The target is a chemotaxis response regulator from Bdellovibrio: MKIRFAVIDDAAFLRELIKNLVTSEGGLCVGEAANGDEAVALVSATLPDLVFLDMVMPLRNGIETAKILKELHPEIKIIGCSTIDQEALVQKAFEAGFDAYLPKPFSKEQLLKEITKVLPHLGESTHGRT

The starting binder is an antibody Fv: VH: QVQLQESGPGLVKPSETLSLTCTVSGFIHNAAFNHWVRQAPGKGLEWLGVIIDDGNAWYNTPFTSRLTISVDTSKNQFSLKLSSVTAADTAVYYCARNDSSGKVHWGQGTLVTVSS VL: EIVLTQSPDFQSVTPKEKVTITCRASQSVSVYLHWYQQKPDQSPKLLIKHASTLVSGIPSRFSGSGSGTDFTLTINSLEAEDAATYYCQQEYAAPFTFGQGTKLEIK

Computed backbone of the complex, before any changes:
Amino acid sequence: MKIRFAVIDDAAFLRELIKNLVTSEGGLCVGEAANGDEAVALVSATLPDLVFLDMVMPLRNGIETAKILKELHPEIKIIGCSTIDQEALVQKAFEAGFDAYLPKPFSKEQLLKEITKVLPHLGESTHGRT
Amino acid sequence: QVQLQESGPGLVKPSETLSLTCTVSGFIHNAAFNHWVRQAPGKGLEWLGVIIDDGNAWYNTPFTSRLTISVDTSKNQFSLKLSSVTAADTAVYYCARNDSSGKVHWGQGTLVTVSS
Amino acid sequence: EIVLTQSPDFQSVTPKEKVTITCRASQSVSVYLHWYQQKPDQSPKLLIKHASTLVSGIPSRFSGSGSGTDFTLTINSLEAEDAATYYCQQEYAAPFTFGQGTKLEIK
């Protein structure tokens, strides 16, 4: 797949994990951020197709960050990542503009499924002439 | 209920390769962080590495040249190979699995002794 | 790599007293700090995940606090069965290092 993506998670290991998995499938990581404030600047500068966004971060949480990102860049798809699976938090995330949700830990297969769900056309047209 | 069991030789000669397998049984979530941890007699816990089910692995720095962790999802197993062992590698070896249930499951541990 | 330093290394404690164990990280690990209990000849047992979340089935006398570099495990009203070695572990960045351990004994 040929997608430009950013990874926003305050855990360095989880950023590396997501980057490695998506890059192994042909994605291009256009940036990483460890908090919500850095994330807004990064996304505005790079305009990725897809953002992986941790829902729980210390300075600006992922739900607040997603609201700002969708206000500024409504076309960008956001996949939420969290070790928290509480239904109320997941519902707030979708209300804030998350397009999909991926609980941690996750398999590569689960990650690719969520990517295809939010970007179905891009994931299928790696070699299209149109 | 998920269960983990370490298996492999309890005695390994110096300079040879220590090889262990962790078998996961019960209800198995297909997303997990699979860890190896060891504990030398009378010492603390030492993290060795982690592998995810697609084969990407991370190793503790002193072990990067000697340690290989692998996974076989068709058998619900993940394995450890530690080459060029010395007496300093004598320890109880634990496998552990952090899965999407939100729980961390540990094996009972297996003692591996490195001795001539 | 991130070094975790626990304090104290050893403590002898009277039952029903409050026990506090600290873990200091050499750099911020955010909230990705876990506490384990290990009794002799047993596997480690997860008590607290993500600094402060009590694992299901763990007695409520155990609690955790902190973020960044300074973390605390508290045992309110120690019981005899709490005699064990306690470890902190970070999962912020690989390698997922452990602290050196704190051994608690009952007087």

The site joins a helical surface of the target (A12, F13, E16, L17, L21) to loops around D10 and P105. Heavy F33, V50 and W58 and light F96 gather around target F13. Light S30, Y32 and Y92 meet the D10 loop, while heavy CDR-H1 lies along target P105 to S107. Numbering is sequential along each chain.

All structures and binding outcomes here are computed predictions, with no measurement behind them. Each design is built on and compared with the incumbent, the best design so far.

## Design 1: heavy A31G/N56T

Heavy A31G/N56T outperforms the start in silico and becomes the incumbent. Heavy A31 rests against target F106 and S107, whereas glycine only grazes that stretch, and neighbouring heavy N30 gains packing against target Q110. In CDR-H2, T56 gives up the faint contact N56 makes with target L21. Removing a methyl group may let CDR-H1 settle more comfortably, but neither substitution can be credited alone.

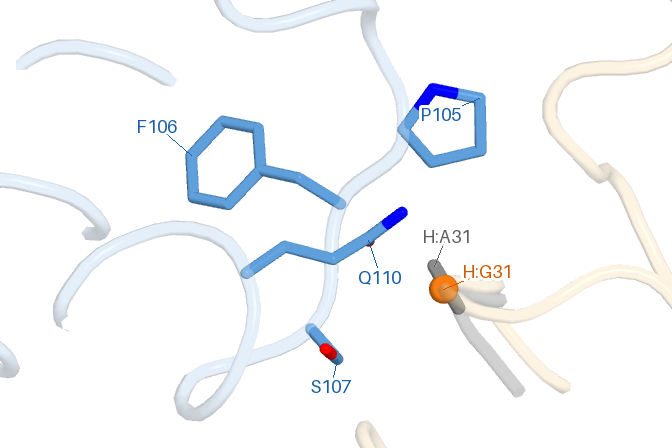
Heavy A31G beside target P105, F106, S107 and Q110, with the old side chain gray, the new one orange and target residues blue. Each close-up shows one of several predicted models, with close polar atoms joined by dashes; the text goes by what most predictions agree on, which may be fewer bonds.

## Design 2: heavy D99P

With heavy D99P, predicted affinity decreases sharply. This CDR-H3 aspartate only brushes target P105, yet the proline variant cannot be placed reliably on the target. Proline restricts the backbone and removes its amide hydrogen, so it may distort the loop. D99 stays.

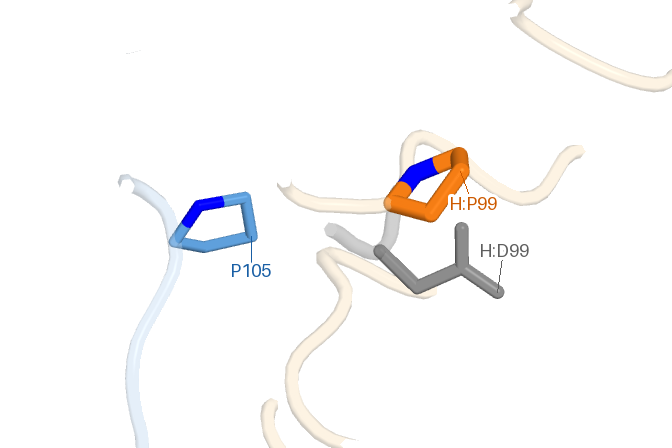
Heavy D99P next to target P105.

## Design 3: light A94F

Light A94F is far inferior by the score and is dropped. The CDR-L3 alanine lies just within reach of target F13, and with phenylalanine no convincing complex emerges. Two aromatic rings can pack well together, but there is probably no room for the second here.

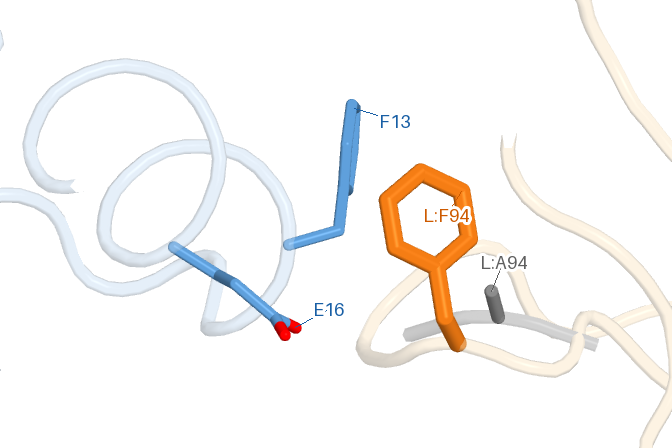
Light A94F with target F13 and E16.

## Design 4: heavy G31W

Heavy G31W is predicted to be severely damaging, so glycine remains. G31 skims target P105, F106, S107 and Q110, while the tryptophan variant has no dependable binding geometry. CDR-H1 likely passes too close to this surface to admit an indole ring.

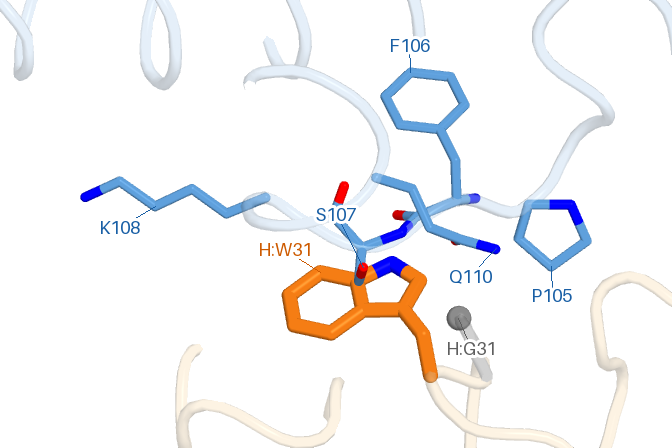
Heavy G31W alongside target P105 to K108 and Q110.

## Design 5: heavy D99A

Predicted affinity is lower with heavy D99A, and the incumbent stands. Alanine makes the same marginal contact with target P105 as aspartate, so the contacts do not explain the loss. Together with the larger penalty for proline, it suggests that aspartate helps shape CDR-H3.

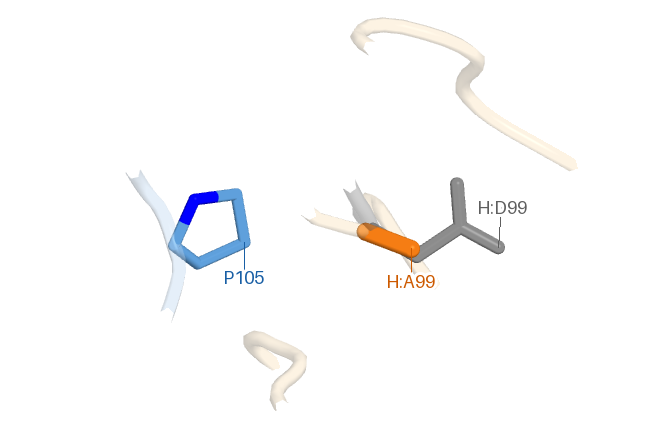
Heavy D99A near target P105.

## Design 6: light Y92L

Light Y92L underperforms badly in silico and is set aside. Y92 packs against target A11 and A12, and its backbone hydrogen-bonds to those of target A12 and F13. With leucine, the binder's placement becomes uncertain. Leucine offers the same backbone groups, so the tyrosine side chain may be what holds them in register.

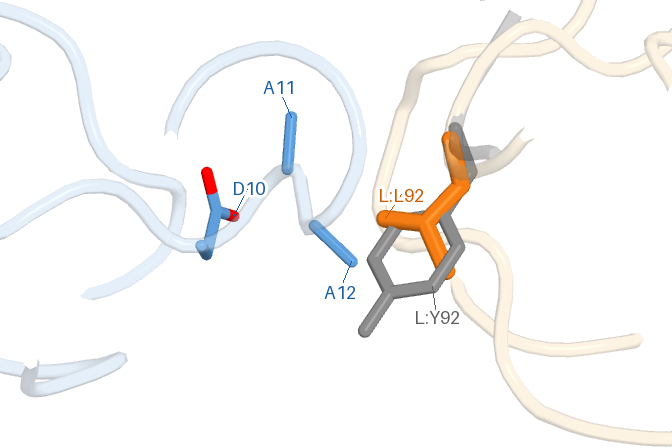
Light Y92L with target D10, A11 and A12.

## Design 7: heavy A32M/light F96Y

For heavy A32M/light F96Y, predicted affinity is much lower, and neither substitution is kept. In the incumbent, heavy A32 lightly touches target P105 and light F96 presses against target F13. The variant yields no trustworthy arrangement. Methionine adds length and tyrosine brings a hydroxyl to a nonpolar contact, so either could be responsible.

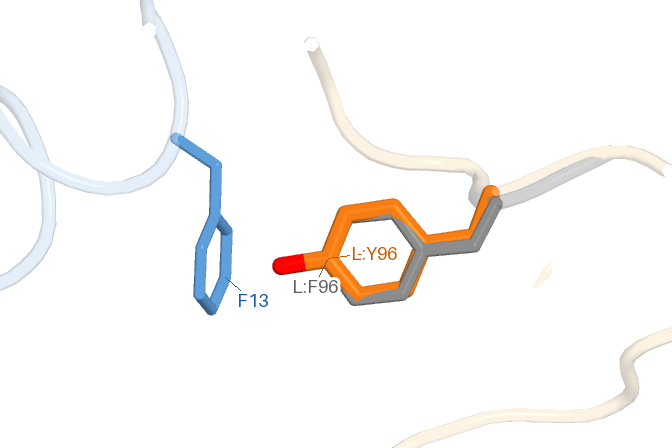
Light F96Y near target F13, with the variant overlaid on the incumbent's pose.

## Design 8: light V31R

Predicted affinity increases with light V31R, giving a new incumbent. Valine has no lasting contact with the target. Arginine forms salt bridges with target D10 and D54, lies against target V56 and hydrogen-bonds to its backbone. Light A94 also closes in on target F13. A long, positive side chain appears to reach an acidic patch that valine cannot.

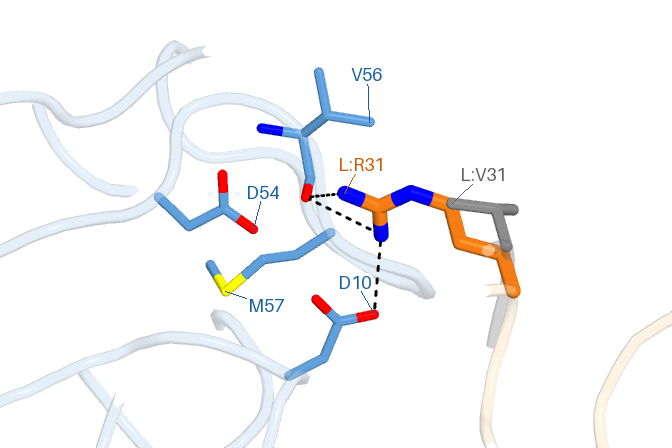
Light V31R among target D10, D54, V56 and M57.

## Design 9: heavy G102N/light Y32H

Heavy G102N/light Y32H leaves predicted affinity essentially unchanged and is not carried forward. Histidine preserves tyrosine's hydrogen bond to target D10 and its packing against D10 and A11. Heavy N102 grazes target T83 and D85, where glycine has no stable contact, but light R31 loses its salt bridge to target D54. These effects may be small or may cancel.

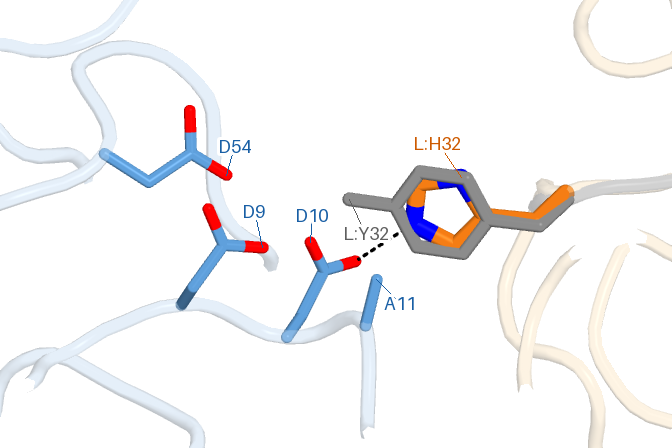
Light Y32H with target D9, D10, A11 and D54.

## Design 10: heavy G31R

By the score, heavy G31R is greatly inferior and is discarded. Glycine's glancing contacts around target F106 and S107 give way to a complex that cannot be modelled with confidence. Flexible, charged arginine fares like aromatic tryptophan, which points to size as their shared problem.

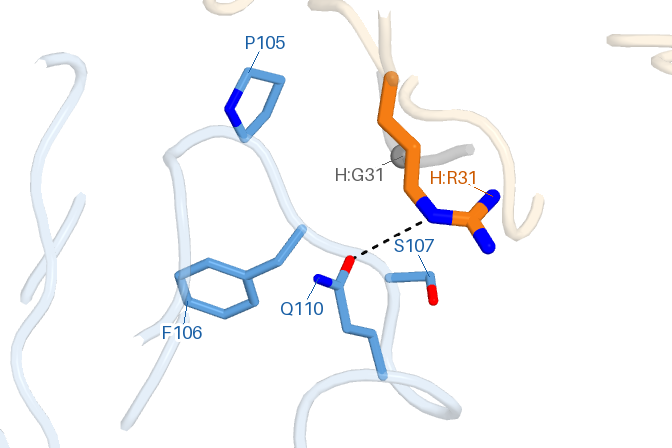
Heavy G31R beside target P105, F106, S107 and Q110.

## Design 11: heavy N30P

Heavy N30P is predicted to be tolerated, with no clear gain, so the incumbent keeps N30. Both residues pack against target Q110. That contact apparently does not need asparagine's amide, and the backbone here seems to accept proline.

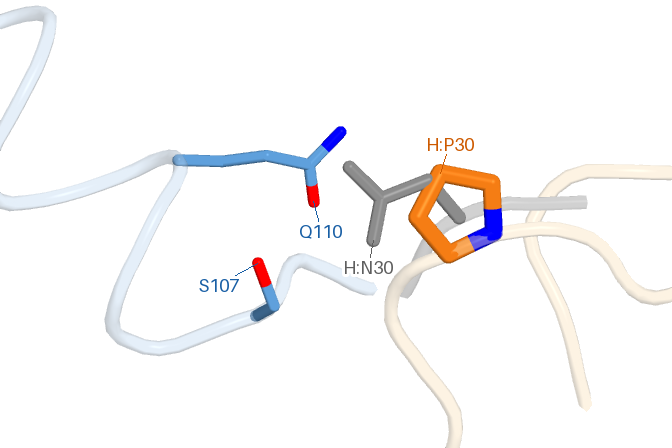
Heavy N30P with target S107 and Q110.

## Design 12: heavy W58I/light R31K

Heavy W58I/light R31K underperforms in silico and is not kept. Isoleucine still meets target F13 but lacks tryptophan's packing against L17 and hydrogen bond to E16. Lysine, although positive, retains none of arginine's contacts. Heavy F33 and V50 gain packing against target L14 and F13 respectively, while light A94 loses its own against F13. Both substituted positions shed interactions, so either or both may explain the decline.

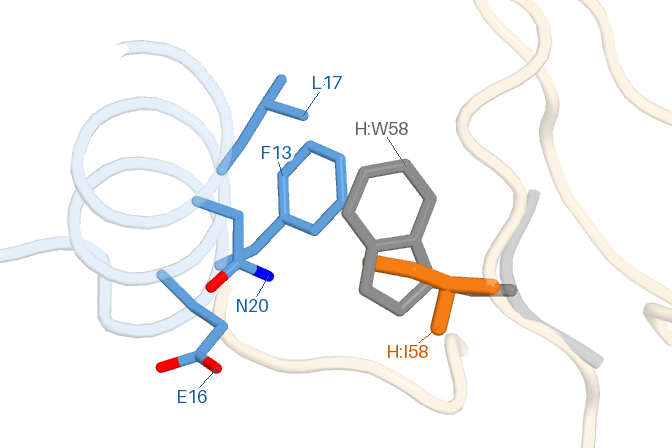
Heavy W58I with target F13, E16, L17 and N20.

## Design 13: heavy F33W/light F96M

Predicted affinity decreases with heavy F33W/light F96M, leaving the incumbent in place. Tryptophan still covers target F13, L17 and P105, and methionine still meets F13. Elsewhere, heavy V50 and W58 gain packing against target F13 and E16 respectively. However, heavy N30 loses its packing with target Q110, light A94 its packing with F13, and light R31 its salt bridge to target D54. Reshaping the core may shift the binder enough to loosen its edges.

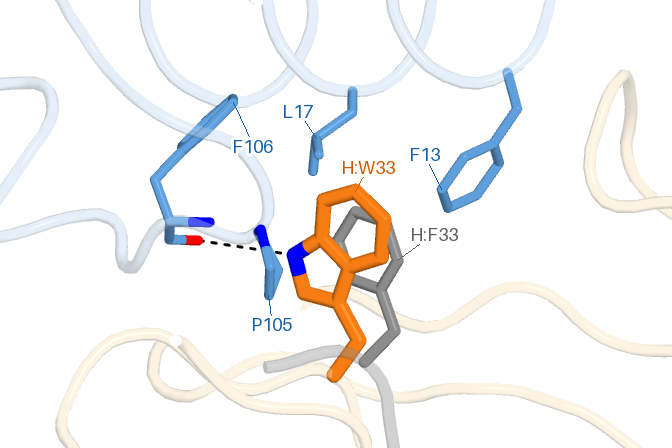
Heavy F33W among target F13, L17, P105 and F106.

## Design 14: light Y32I

Light Y32I is predicted to be advantageous and is adopted. Isoleucine keeps the packing against target A11 but gives up tyrosine's contacts with D10, including a hydrogen bond. Light S30 now packs against target D10, and heavy F33 against target L14. A compact aliphatic residue may let the surrounding loops seat more closely than a ring does.

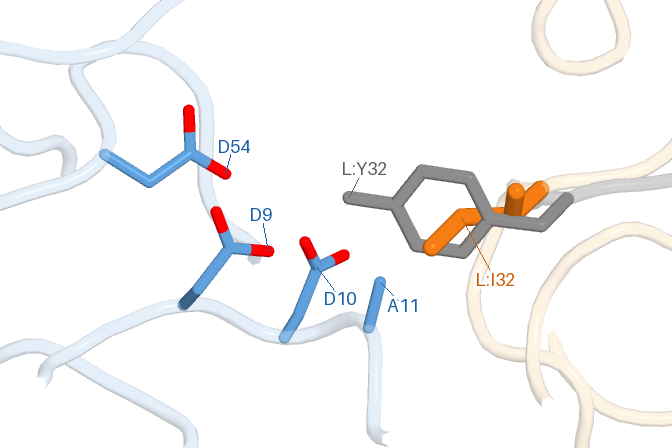
Light Y32I beside target D9, D10, A11 and D54.

## What the target wants

The best design overall carries heavy A31G/N56T and light V31R/Y32I: VH: QVQLQESGPGLVKPSETLSLTCTVSGFIHNGAFNHWVRQAPGKGLEWLGVIIDDGTAWYNTPFTSRLTISVDTSKNQFSLKLSSVTAADTAVYYCARNDSSGKVHWGQGTLVTVSS VL: EIVLTQSPDFQSVTPKEKVTITCRASQSVSRILHWYQQKPDQSPKLLIKHASTLVSGIPSRFSGSGSGTDFTLTINSLEAEDAATYYCQQEYAAPFTFGQGTKLEIK

It is far superior to the start by the score, and its interface is predicted with moderate confidence.

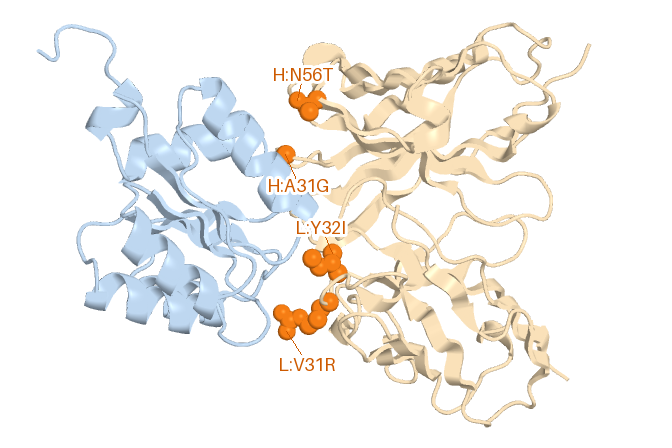
The whole final complex, with the target pale blue, the binder pale orange and side chains that differ from the start as orange spheres.

The predictions favor a nonpolar, largely aromatic cradle for target F13, built from heavy F33, V50 and W58 with light F96 and a small light A94. Heavy W58 also hydrogen-bonds to target E16, and light Y92 pairs its backbone with target A12 and F13.

Near the acidic patch, they favor isoleucine at light 32 and arginine at light 31. The final model shows only the arginine's hydrogen bond to the backbone of target V56, so its salt bridges are less certain.

Sparse contact does not make a position free to change. The predictions prefer glycine at heavy 31 and aspartate at heavy 99. They most strongly disfavor bulk at heavy 31 or light 94, proline at heavy 99, leucine at light 92, and the heavy A32M/light F96Y pair.